The target is a putative anti-sigma factor antagonist from Brachyspira. Its site combines hydrophobic strand residues with neighbouring helices and loops, and the binder is a nanobody. Nothing here has been assayed: all structures and effects on binding are computed predictions.

Target sequence: MAIEFNDAYISIVPEANLCSSEEIYRFANESEEAASIRMPIVILDLKNTKEINSAGIAKILKLYKNLQALKIKLYMMNLNADVEPILKNLLLTYLITKIESVKDLDL

Starting nanobody: EVQLVESGGGLVQPGGSLTLSCAASGFTFSINAMAWYRQAPGKKRELVAYITPGGVARYMKSVKGRFTISRDNAKNSVYLQMNSLRAEDTAVYYCAAILGYDGPLYWGQGTLVTVSS

Co-folded model of the target and the binder:
């Protein structure tokens, strides 16, 4: 399952890593779908993503830019121990707020 | 100019079924995502289901397996089949159109669904 939602937010939950062309294409499509629904909050839940390459990172940044243009807040959660340092070194954790739980959003 | 008219609401017993319809006009229906929202008394309006132009349907967890969203591009209409209705499904149901990447979300006037024993 790659997209989930409730009354407050929509989540993008990649089912695999973000490394192969197929994985990255699917993520890009899911990102475009989630943005089109215009929920005020989008959560990128990386619980199943253990590895990410530069192409995957570029698509996360594209998602961030698209949502920023729509004034939709983007958050990340469940960053794997191998993925988080990569995103930190590229300053993506500075641009995209990491949350520990959706409860951190206070609704 | 954009017009969304819901119908099919009513009073139904728990376990019952209803089909909601939404007739759309004033925009190019076939290229836009359509959605159903609901608002229960004293609660915030919540997204129930949506359907993409290509026919991909997605549902909130509490209705998945019970509700089915569909669209008929020839009739500019979207439908919500609601089965196994519960008291918690009581709400005003709104048809919504999502116009373009950065366009507004439009609503109909809503149709009331009451699930009561």
């Amino acid at each position: 399952m790659a997209i989930e939602f409730n009354d407050a937010y929509i989540s993008i939950v990649p089912e695999a890593n973000l490394c192969s062309s197929e994985e990255i294409y699917r993520f890009a499509n899911e990102s475009e779908e989630a943005a089109s629904i215009r929920m005020p909050i989008v959560i990128l839940d990386l619980k199943n993503t253990k590895e990410i390459n530069s192409a995957g990172i570029a698509k996360i940044l594209k998602l961030y830019k698209n949502l920023q243009a729509l004034k939709i807040k983007l958050y990340m959660m469940n960053l794997n121990a191998d993925v988080e340092p990569i995103l930190k070194n590229l300053l993506l954790t500075y641009l995209i707020t990491k949350i520990e739980s959706v409860k951190d959003l206070d609704l | 100019e954009v017009q969304l008219v819901e119908s099919g609401g009513g009073l139904v017993q728990p376990g019952g079924s209803l089909t909601l319809s939404c007739a759309a006009s004033g925009f190019t229906f076939s290229i836009n995502a359509m959605a159903w929202y609901r608002q229960a008394p004293g609660k915030k309006r919540e997204l129930v289901a949506y359907i993409t132009p290509g026919g991909v349907a997605r549902y909130m967890k509490s209705v998945k397996g019970r509700f089915t969203i569909s669209r008929d591009n020839a009739k500019n209409s979207v439908y919500l089949q609601m089965n196994s209705l519960r008291a918690e499904d009581t709400a005003v149901y709104y048809c919504a159109a999502i116009l373009g990447y950065d366009g507004p979300l439009y609503w109909g006037q809503g149709t009331l669904v009451t699930v009561s024993s």

Numbering runs sequentially along each chain, with no antibody scheme. Initially, the binder's CDR2 and nearby framework cover target Ile3, Phe5, Glu33 and Ile37, while CDR3 reaches target Ile37, Arg38, Asn66 and Leu70. Every edit is made to the working design, the best binder so far.

## Design 1

Q: What do Arg58→Lys and Gly100→Gln do to binding?

A: They weaken predicted binding. In CDR2, Arg58 lies against target Ile3 and forms a salt bridge with target Glu33; in CDR3, Gly100 grazes target Arg38. Lysine keeps the charge but may lack the reach, although the variant has no reliable placement and either edit could be responsible.

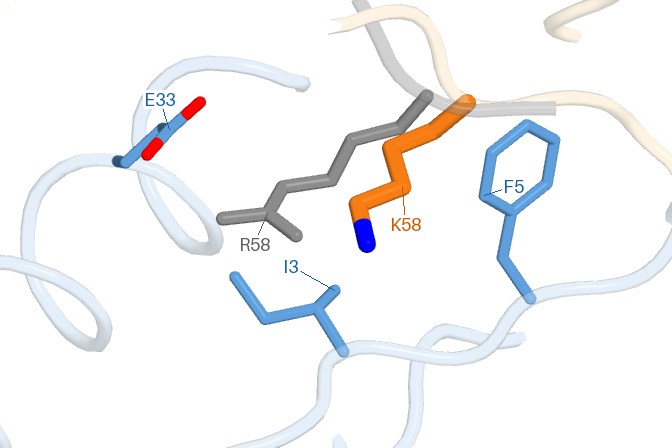
Arg58→Lys, with the old side chain gray, the new one orange, and target Ile3, Phe5 and Glu33 blue. Only one of the repeated predictions is pictured each time, with dashes for its possible hydrogen bonds; some don't hold up in repeat predictions, and the text doesn't count them.

## Design 2

Q: Do Tyr50→Met and Gly100→Leu tend to improve or spoil binding?

A: They are predicted to spoil it. Tyr50 in CDR2 rests against target Phe5, Glu33 and Ile37 and hydrogen-bonds to that glutamate. Methionine has neither ring nor hydroxyl, a plausible cost, but the new contacts are uncertain.

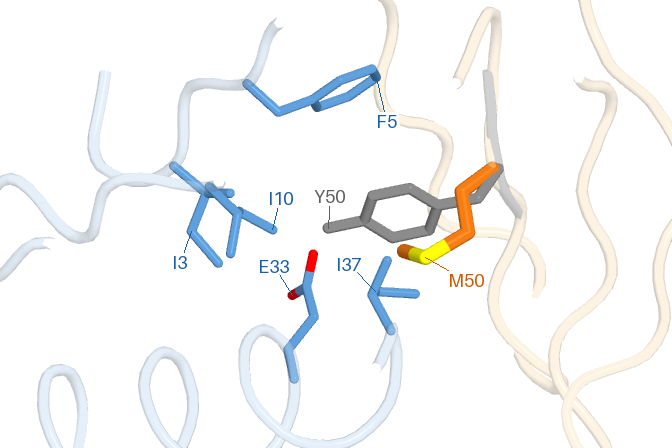
Tyr50→Met overlaid on the earlier pose, near target Phe5, Glu33 and Ile37.

## Design 3

Q: Following Arg58→Leu and Tyr101→Asp, how does the binder compare with the working design?

A: It is expected to bind worse. Leucine cannot make Arg58's salt bridge, and aspartate removes the CDR3 ring that meets target Asn66 and Leu70. Either loss may matter; no dependable pose emerges.

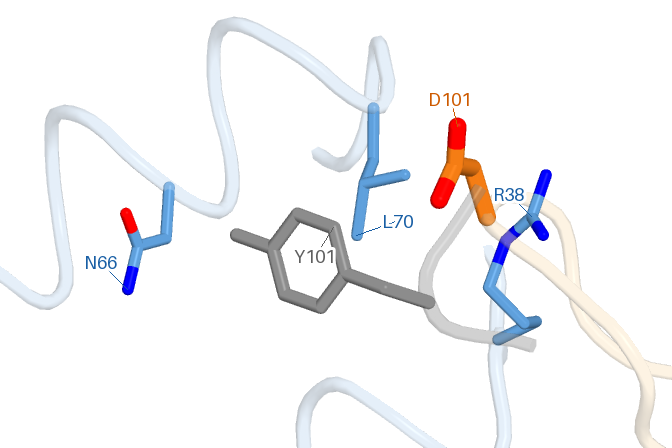
Tyr101→Asp overlaid on the earlier pose, near target Arg38, Asn66 and Leu70.

## Design 4

Q: Before Tyr50→Phe and Gly103→Arg go on the order sheet, do they hurt binding?

A: Yes, predicted binding suffers. Phenylalanine lacks the hydroxyl that bonds to target Glu33. The backbone of CDR3's Gly103 bonds to target Arg38, so arginine here might bring like charges together, though its placement is unresolved.

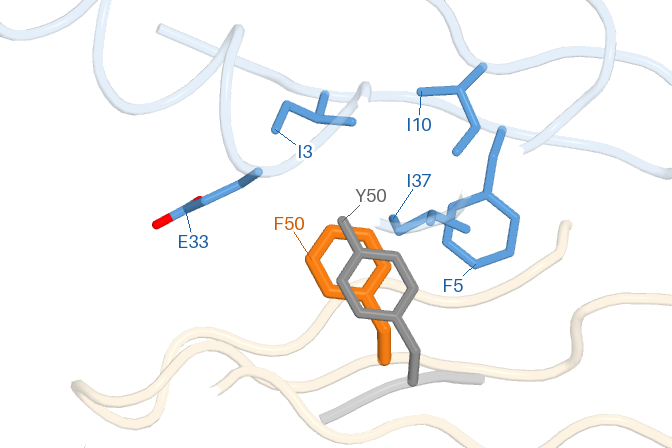
Tyr50→Phe beside target Phe5, Glu33 and Ile37.

## Design 5

Q: What's the verdict on Tyr59→Glu and Tyr101→Glu?

A: Unfavourable, with weaker modelled binding. Tyr59 in CDR2 only brushes target Phe5, whereas Tyr101 hydrogen-bonds to target Asn66 and leans on target Leu70. Losing the latter ring may cost more, but the paired edits and uncertain pose leave that open.

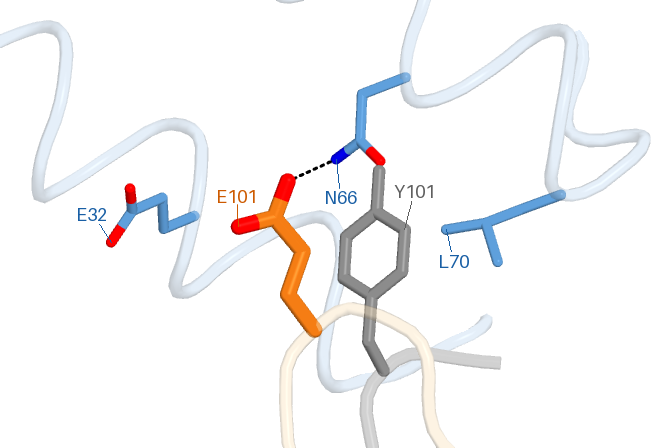
Tyr101→Glu beside target Glu32, Asn66 and Leu70.

## Design 6

Q: In which direction does Tyr59→Arg shift affinity?

A: Neither; predicted affinity is about the same, and the edit is not kept. Arginine, like tyrosine, just skims target Phe5, suggesting that this side chain contributes little to the interface.

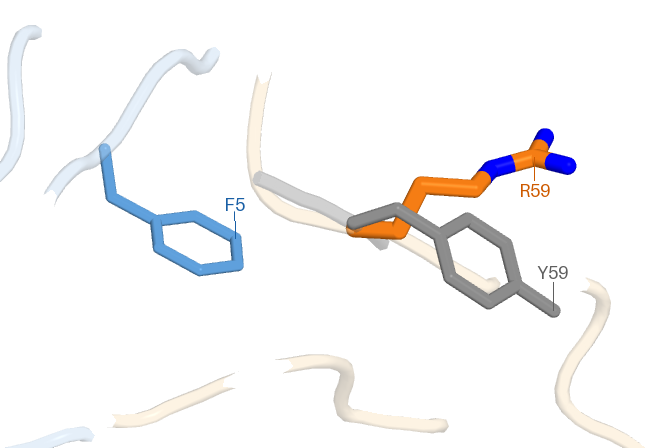
Tyr59→Arg beside target Phe5.

## Design 7

Q: What do Ile98→Trp and Gly103→Gln do to binding?

A: They weaken computed binding. Ile98 in CDR3 sits against target Ile37, where tryptophan may be too bulky. Glutamine could also restrict the backbone that Gly103 offers to target Arg38. Without a trustworthy pose, both remain inferences.

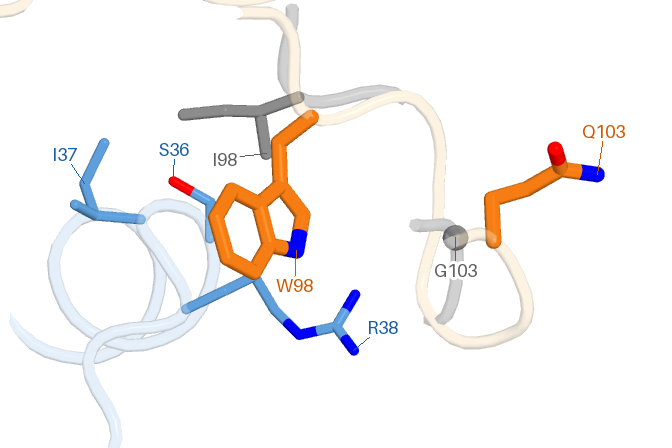
Ile98→Trp and Gly103→Gln overlaid on the earlier pose, near target Ser36, Ile37 and Arg38.

## Design 8

Q: Does Tyr50→Phe alone tend to improve or spoil binding?

A: It tends to spoil predicted binding. Only the hydroxyl is removed, yet the binder can no longer be placed with confidence. This suggests that the hydrogen bond to target Glu33 matters, and that a ring against target Phe5 and Ile37 is not enough.

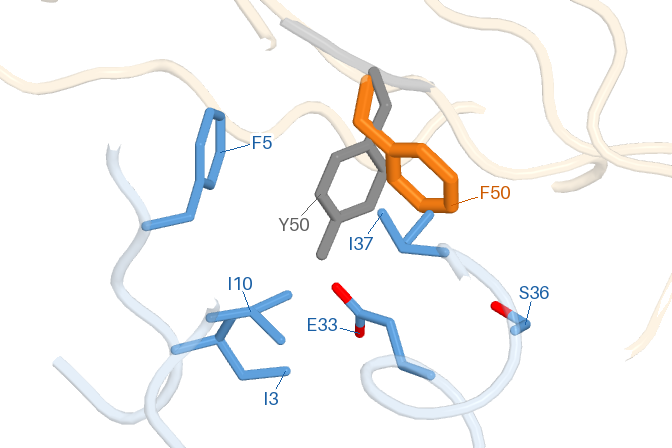
Tyr50→Phe overlaid on the earlier pose, near target Phe5, Glu33 and Ile37.

## Design 9

Q: Following Tyr50→Arg and Ile98→Ala, how does the binder compare with the working design?

A: It is predicted to bind worse. Arginine could in principle pair with target Glu33, but probably suits the surrounding hydrophobic residues less well than tyrosine. Alanine offers target Ile37 less surface than isoleucine does. The new geometry is uncertain.

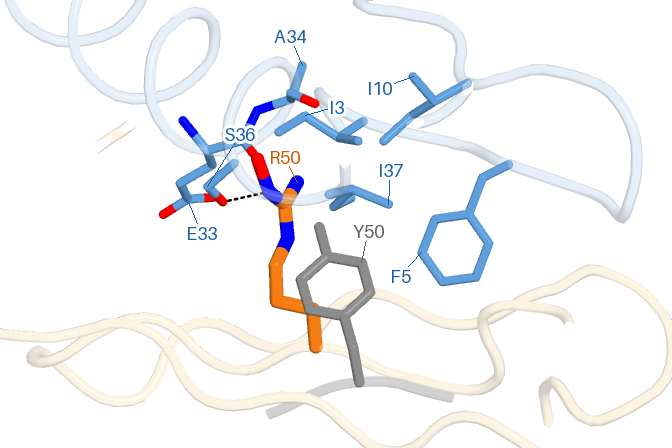
Tyr50→Arg beside target Phe5, Glu33 and Ile37.

## Design 10

Q: Before Ala33→Phe is ordered, does it hurt binding?

A: No, it is predicted to help. Ala33 in CDR1 makes no lasting contact, whereas phenylalanine reaches target Glu33, Ser36 and Ile37. The ring probably fills unused space against this helix. The edit is carried forward, and this variant replaces the starting nanobody as the working design.

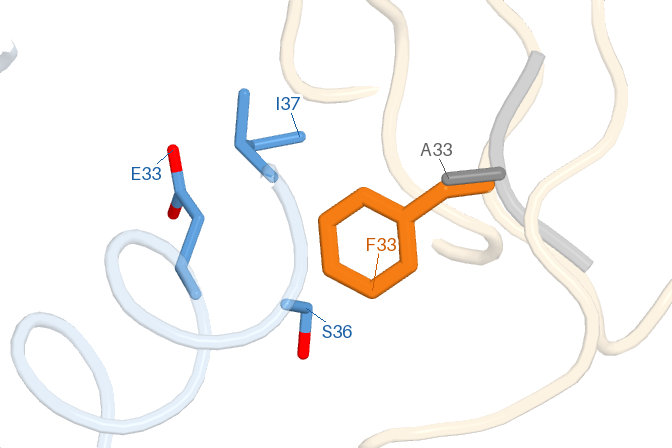
Ala33→Phe beside target Glu33, Ser36 and Ile37.

## Design 11

Q: What's the verdict on Phe33→Asn and Arg58→Pro?

A: Very unfavourable, with far weaker predicted binding. Asparagine gives up the ring against the target helix, while proline cannot form a salt bridge with target Glu33 and may distort CDR2. No reliable pose separates these effects.

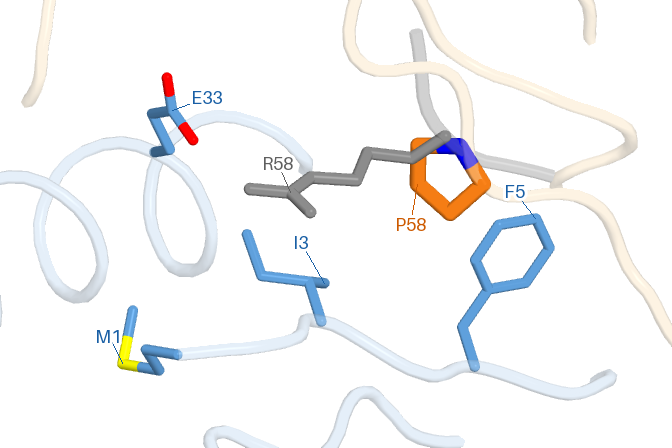
Arg58→Pro beside target Ile3, Phe5 and Glu33.

## Design 12

Q: In which direction do Tyr50→Arg and Arg58→Leu shift affinity?

A: Downward; computed affinity drops sharply. Both original residues make polar bonds to target Glu33 while covering hydrophobic strand residues. An arginine at 50 apparently cannot stand in for that arrangement, though the new contacts are unresolved.

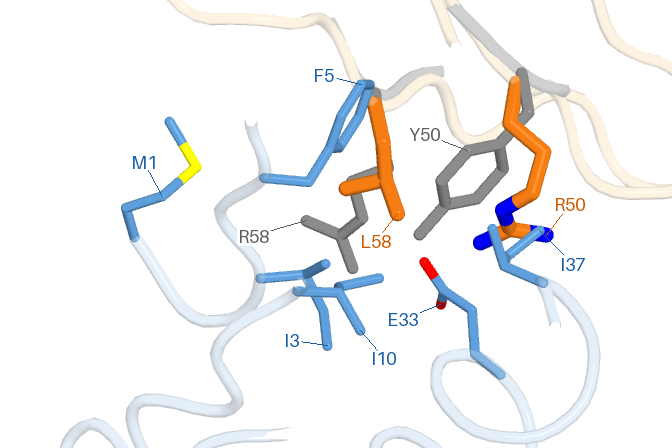
Tyr50→Arg and Arg58→Leu overlaid on the earlier pose, near target Ile3, Phe5, Glu33 and Ile37.

## Design 13

Q: What does Thr52→Tyr do to binding?

A: It greatly weakens predicted binding. In the working design, Thr52 of CDR2 fits against target Glu33. The variant has no convincing pose, but a much larger side chain plausibly crowds this glutamate and its binder partners.

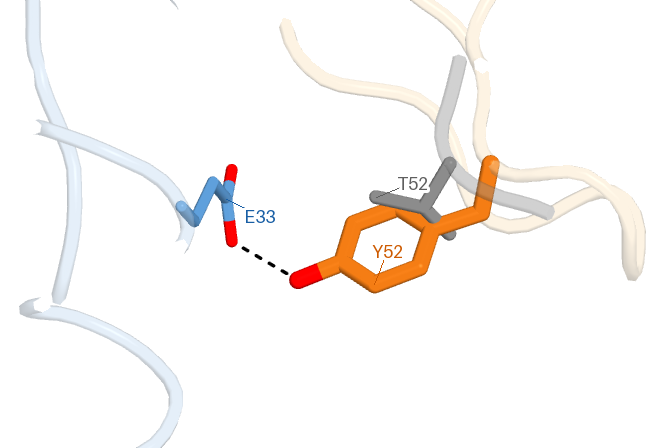
Thr52→Tyr beside target Glu33.

## Design 14

Q: Do Ile31→Thr and Gly100→Pro tend to improve or spoil binding?

A: They improve modelled binding, and both join the working design. Position 31 in CDR1 has no stable contact before or after. Pro100 lightly touches target Ser36 and Arg38, where glycine had no steady contact. The backbone of binder Leu99 gains a hydrogen bond to target Arg38, while binder Tyr101 leaves target Leu70. Proline may stiffen CDR3 in a useful shape, but neither edit is tested alone.

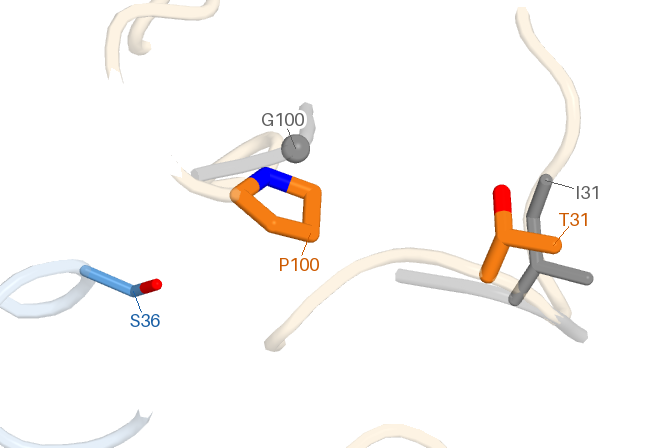
Gly100→Pro and Ile31→Thr, shown with target Ser36.

## Design 15

Q: Following Asp102→Tyr, how does the binder compare with the working design?

A: It is expected to bind comparably, so Asp102 stays. This CDR3 aspartate grazes target Arg38 and Leu70; tyrosine grazes only the arginine. Binder Pro104 settles against target Arg38, but the backbone bonds from binder Leu99 and Gly103 disappear, as does binder Phe33's contact with target Ile37. Gains and losses may offset each other.

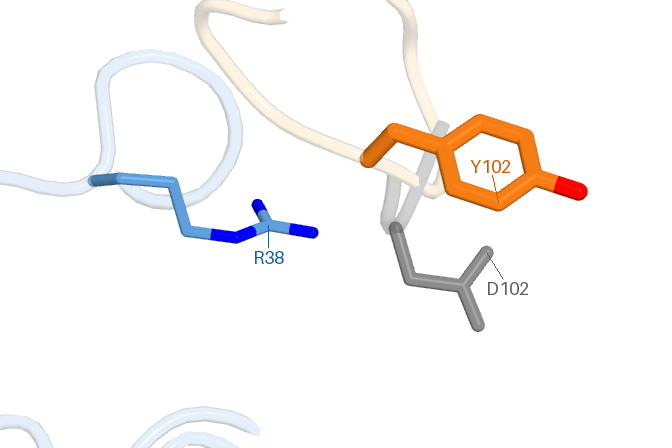
Asp102→Tyr near target Arg38, with the old binder overlaid on the new pose.

## Design 16

Q: Before Gly103→Lys goes on the order sheet, does it hurt binding?

A: Yes, computed binding suffers. Glycine's backbone hydrogen bond to target Arg38 gives way to a glancing contact, and binder Tyr101 loses its packing against target Glu32. Lysine may alter the loop's shape, and charge repulsion could add to the cost.

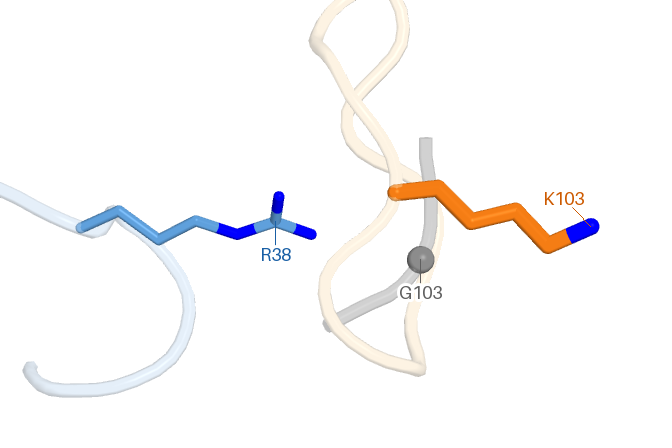
Gly103→Lys near target Arg38, with the old binder overlaid on the new pose.

## Design 17

Q: What's the verdict on Leu99→Glu and Leu105→Ser?

A: Favourable: predicted binding improves, and both CDR3 edits are kept. Leu99's backbone bond and Leu105's faint contact with target Arg38 vanish, and neither new residue steadily touches the target. Binder Gly103 trades its bond to target Arg38 for a backbone-to-backbone bond with target Ser36. Framework Leu47 gains contact with target Met39, while binder Phe33 loses target Ile37. The loop may be resettling, but direct contacts do not explain the gain or credit either edit.

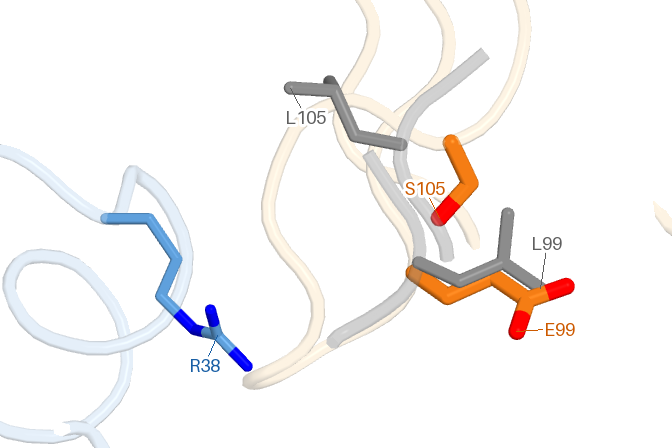
Leu99→Glu and Leu105→Ser, shown with target Arg38.

## What the target wants

Design 17 is the best overall, with far better predicted binding than the start. It carries Ile31→Thr, Ala33→Phe, Leu99→Glu, Gly100→Pro and Leu105→Ser.

Final nanobody: EVQLVESGGGLVQPGGSLTLSCAASGFTFSTNFMAWYRQAPGKKRELVAYITPGGVARYMKSVKGRFTISRDNAKNSVYLQMNSLRAEDTAVYYCAAIEPYDGPSYWGQGTLVTVSS

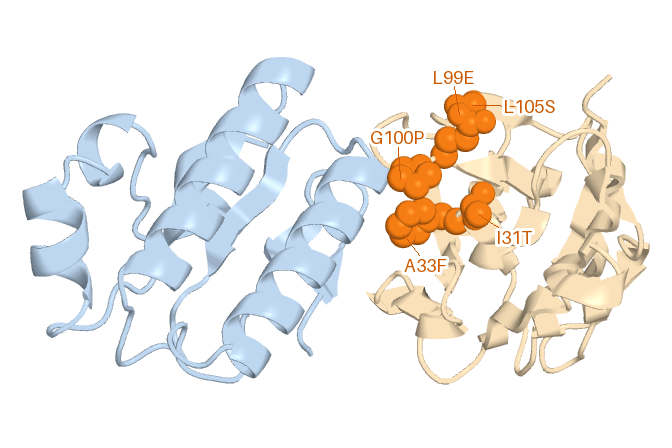
The final complex, with the target pale blue, the binder pale orange, and side chains that differ from the start as orange spheres.

The predictions favour a binder that surrounds target Glu33: a hydroxyl-bearing ring at Tyr50, a compact residue at Thr52, an aromatic one at Phe33 and a salt bridge from Arg58, although that arginine is never edited alone. Framework Leu47 and Met60 add hydrophobic cover for target Phe5.

In CDR3, they appear to favour a loop shaped for backbone hydrogen bonds, with proline at 100 and glycine at 103. In the final model, binder Ile98 rests on target Ser36, and binder Tyr101 lies against target Glu32 and Ala35, with backbone hydrogen bonds to target Ser36 and Arg38.

The predictions argue against removing Tyr50's hydroxyl, placing a bulky ring at 52 or putting a long side chain at 103. On the weaker evidence of paired edits, they also disfavour replacing Arg58 or Ile98, or making position 101 acidic.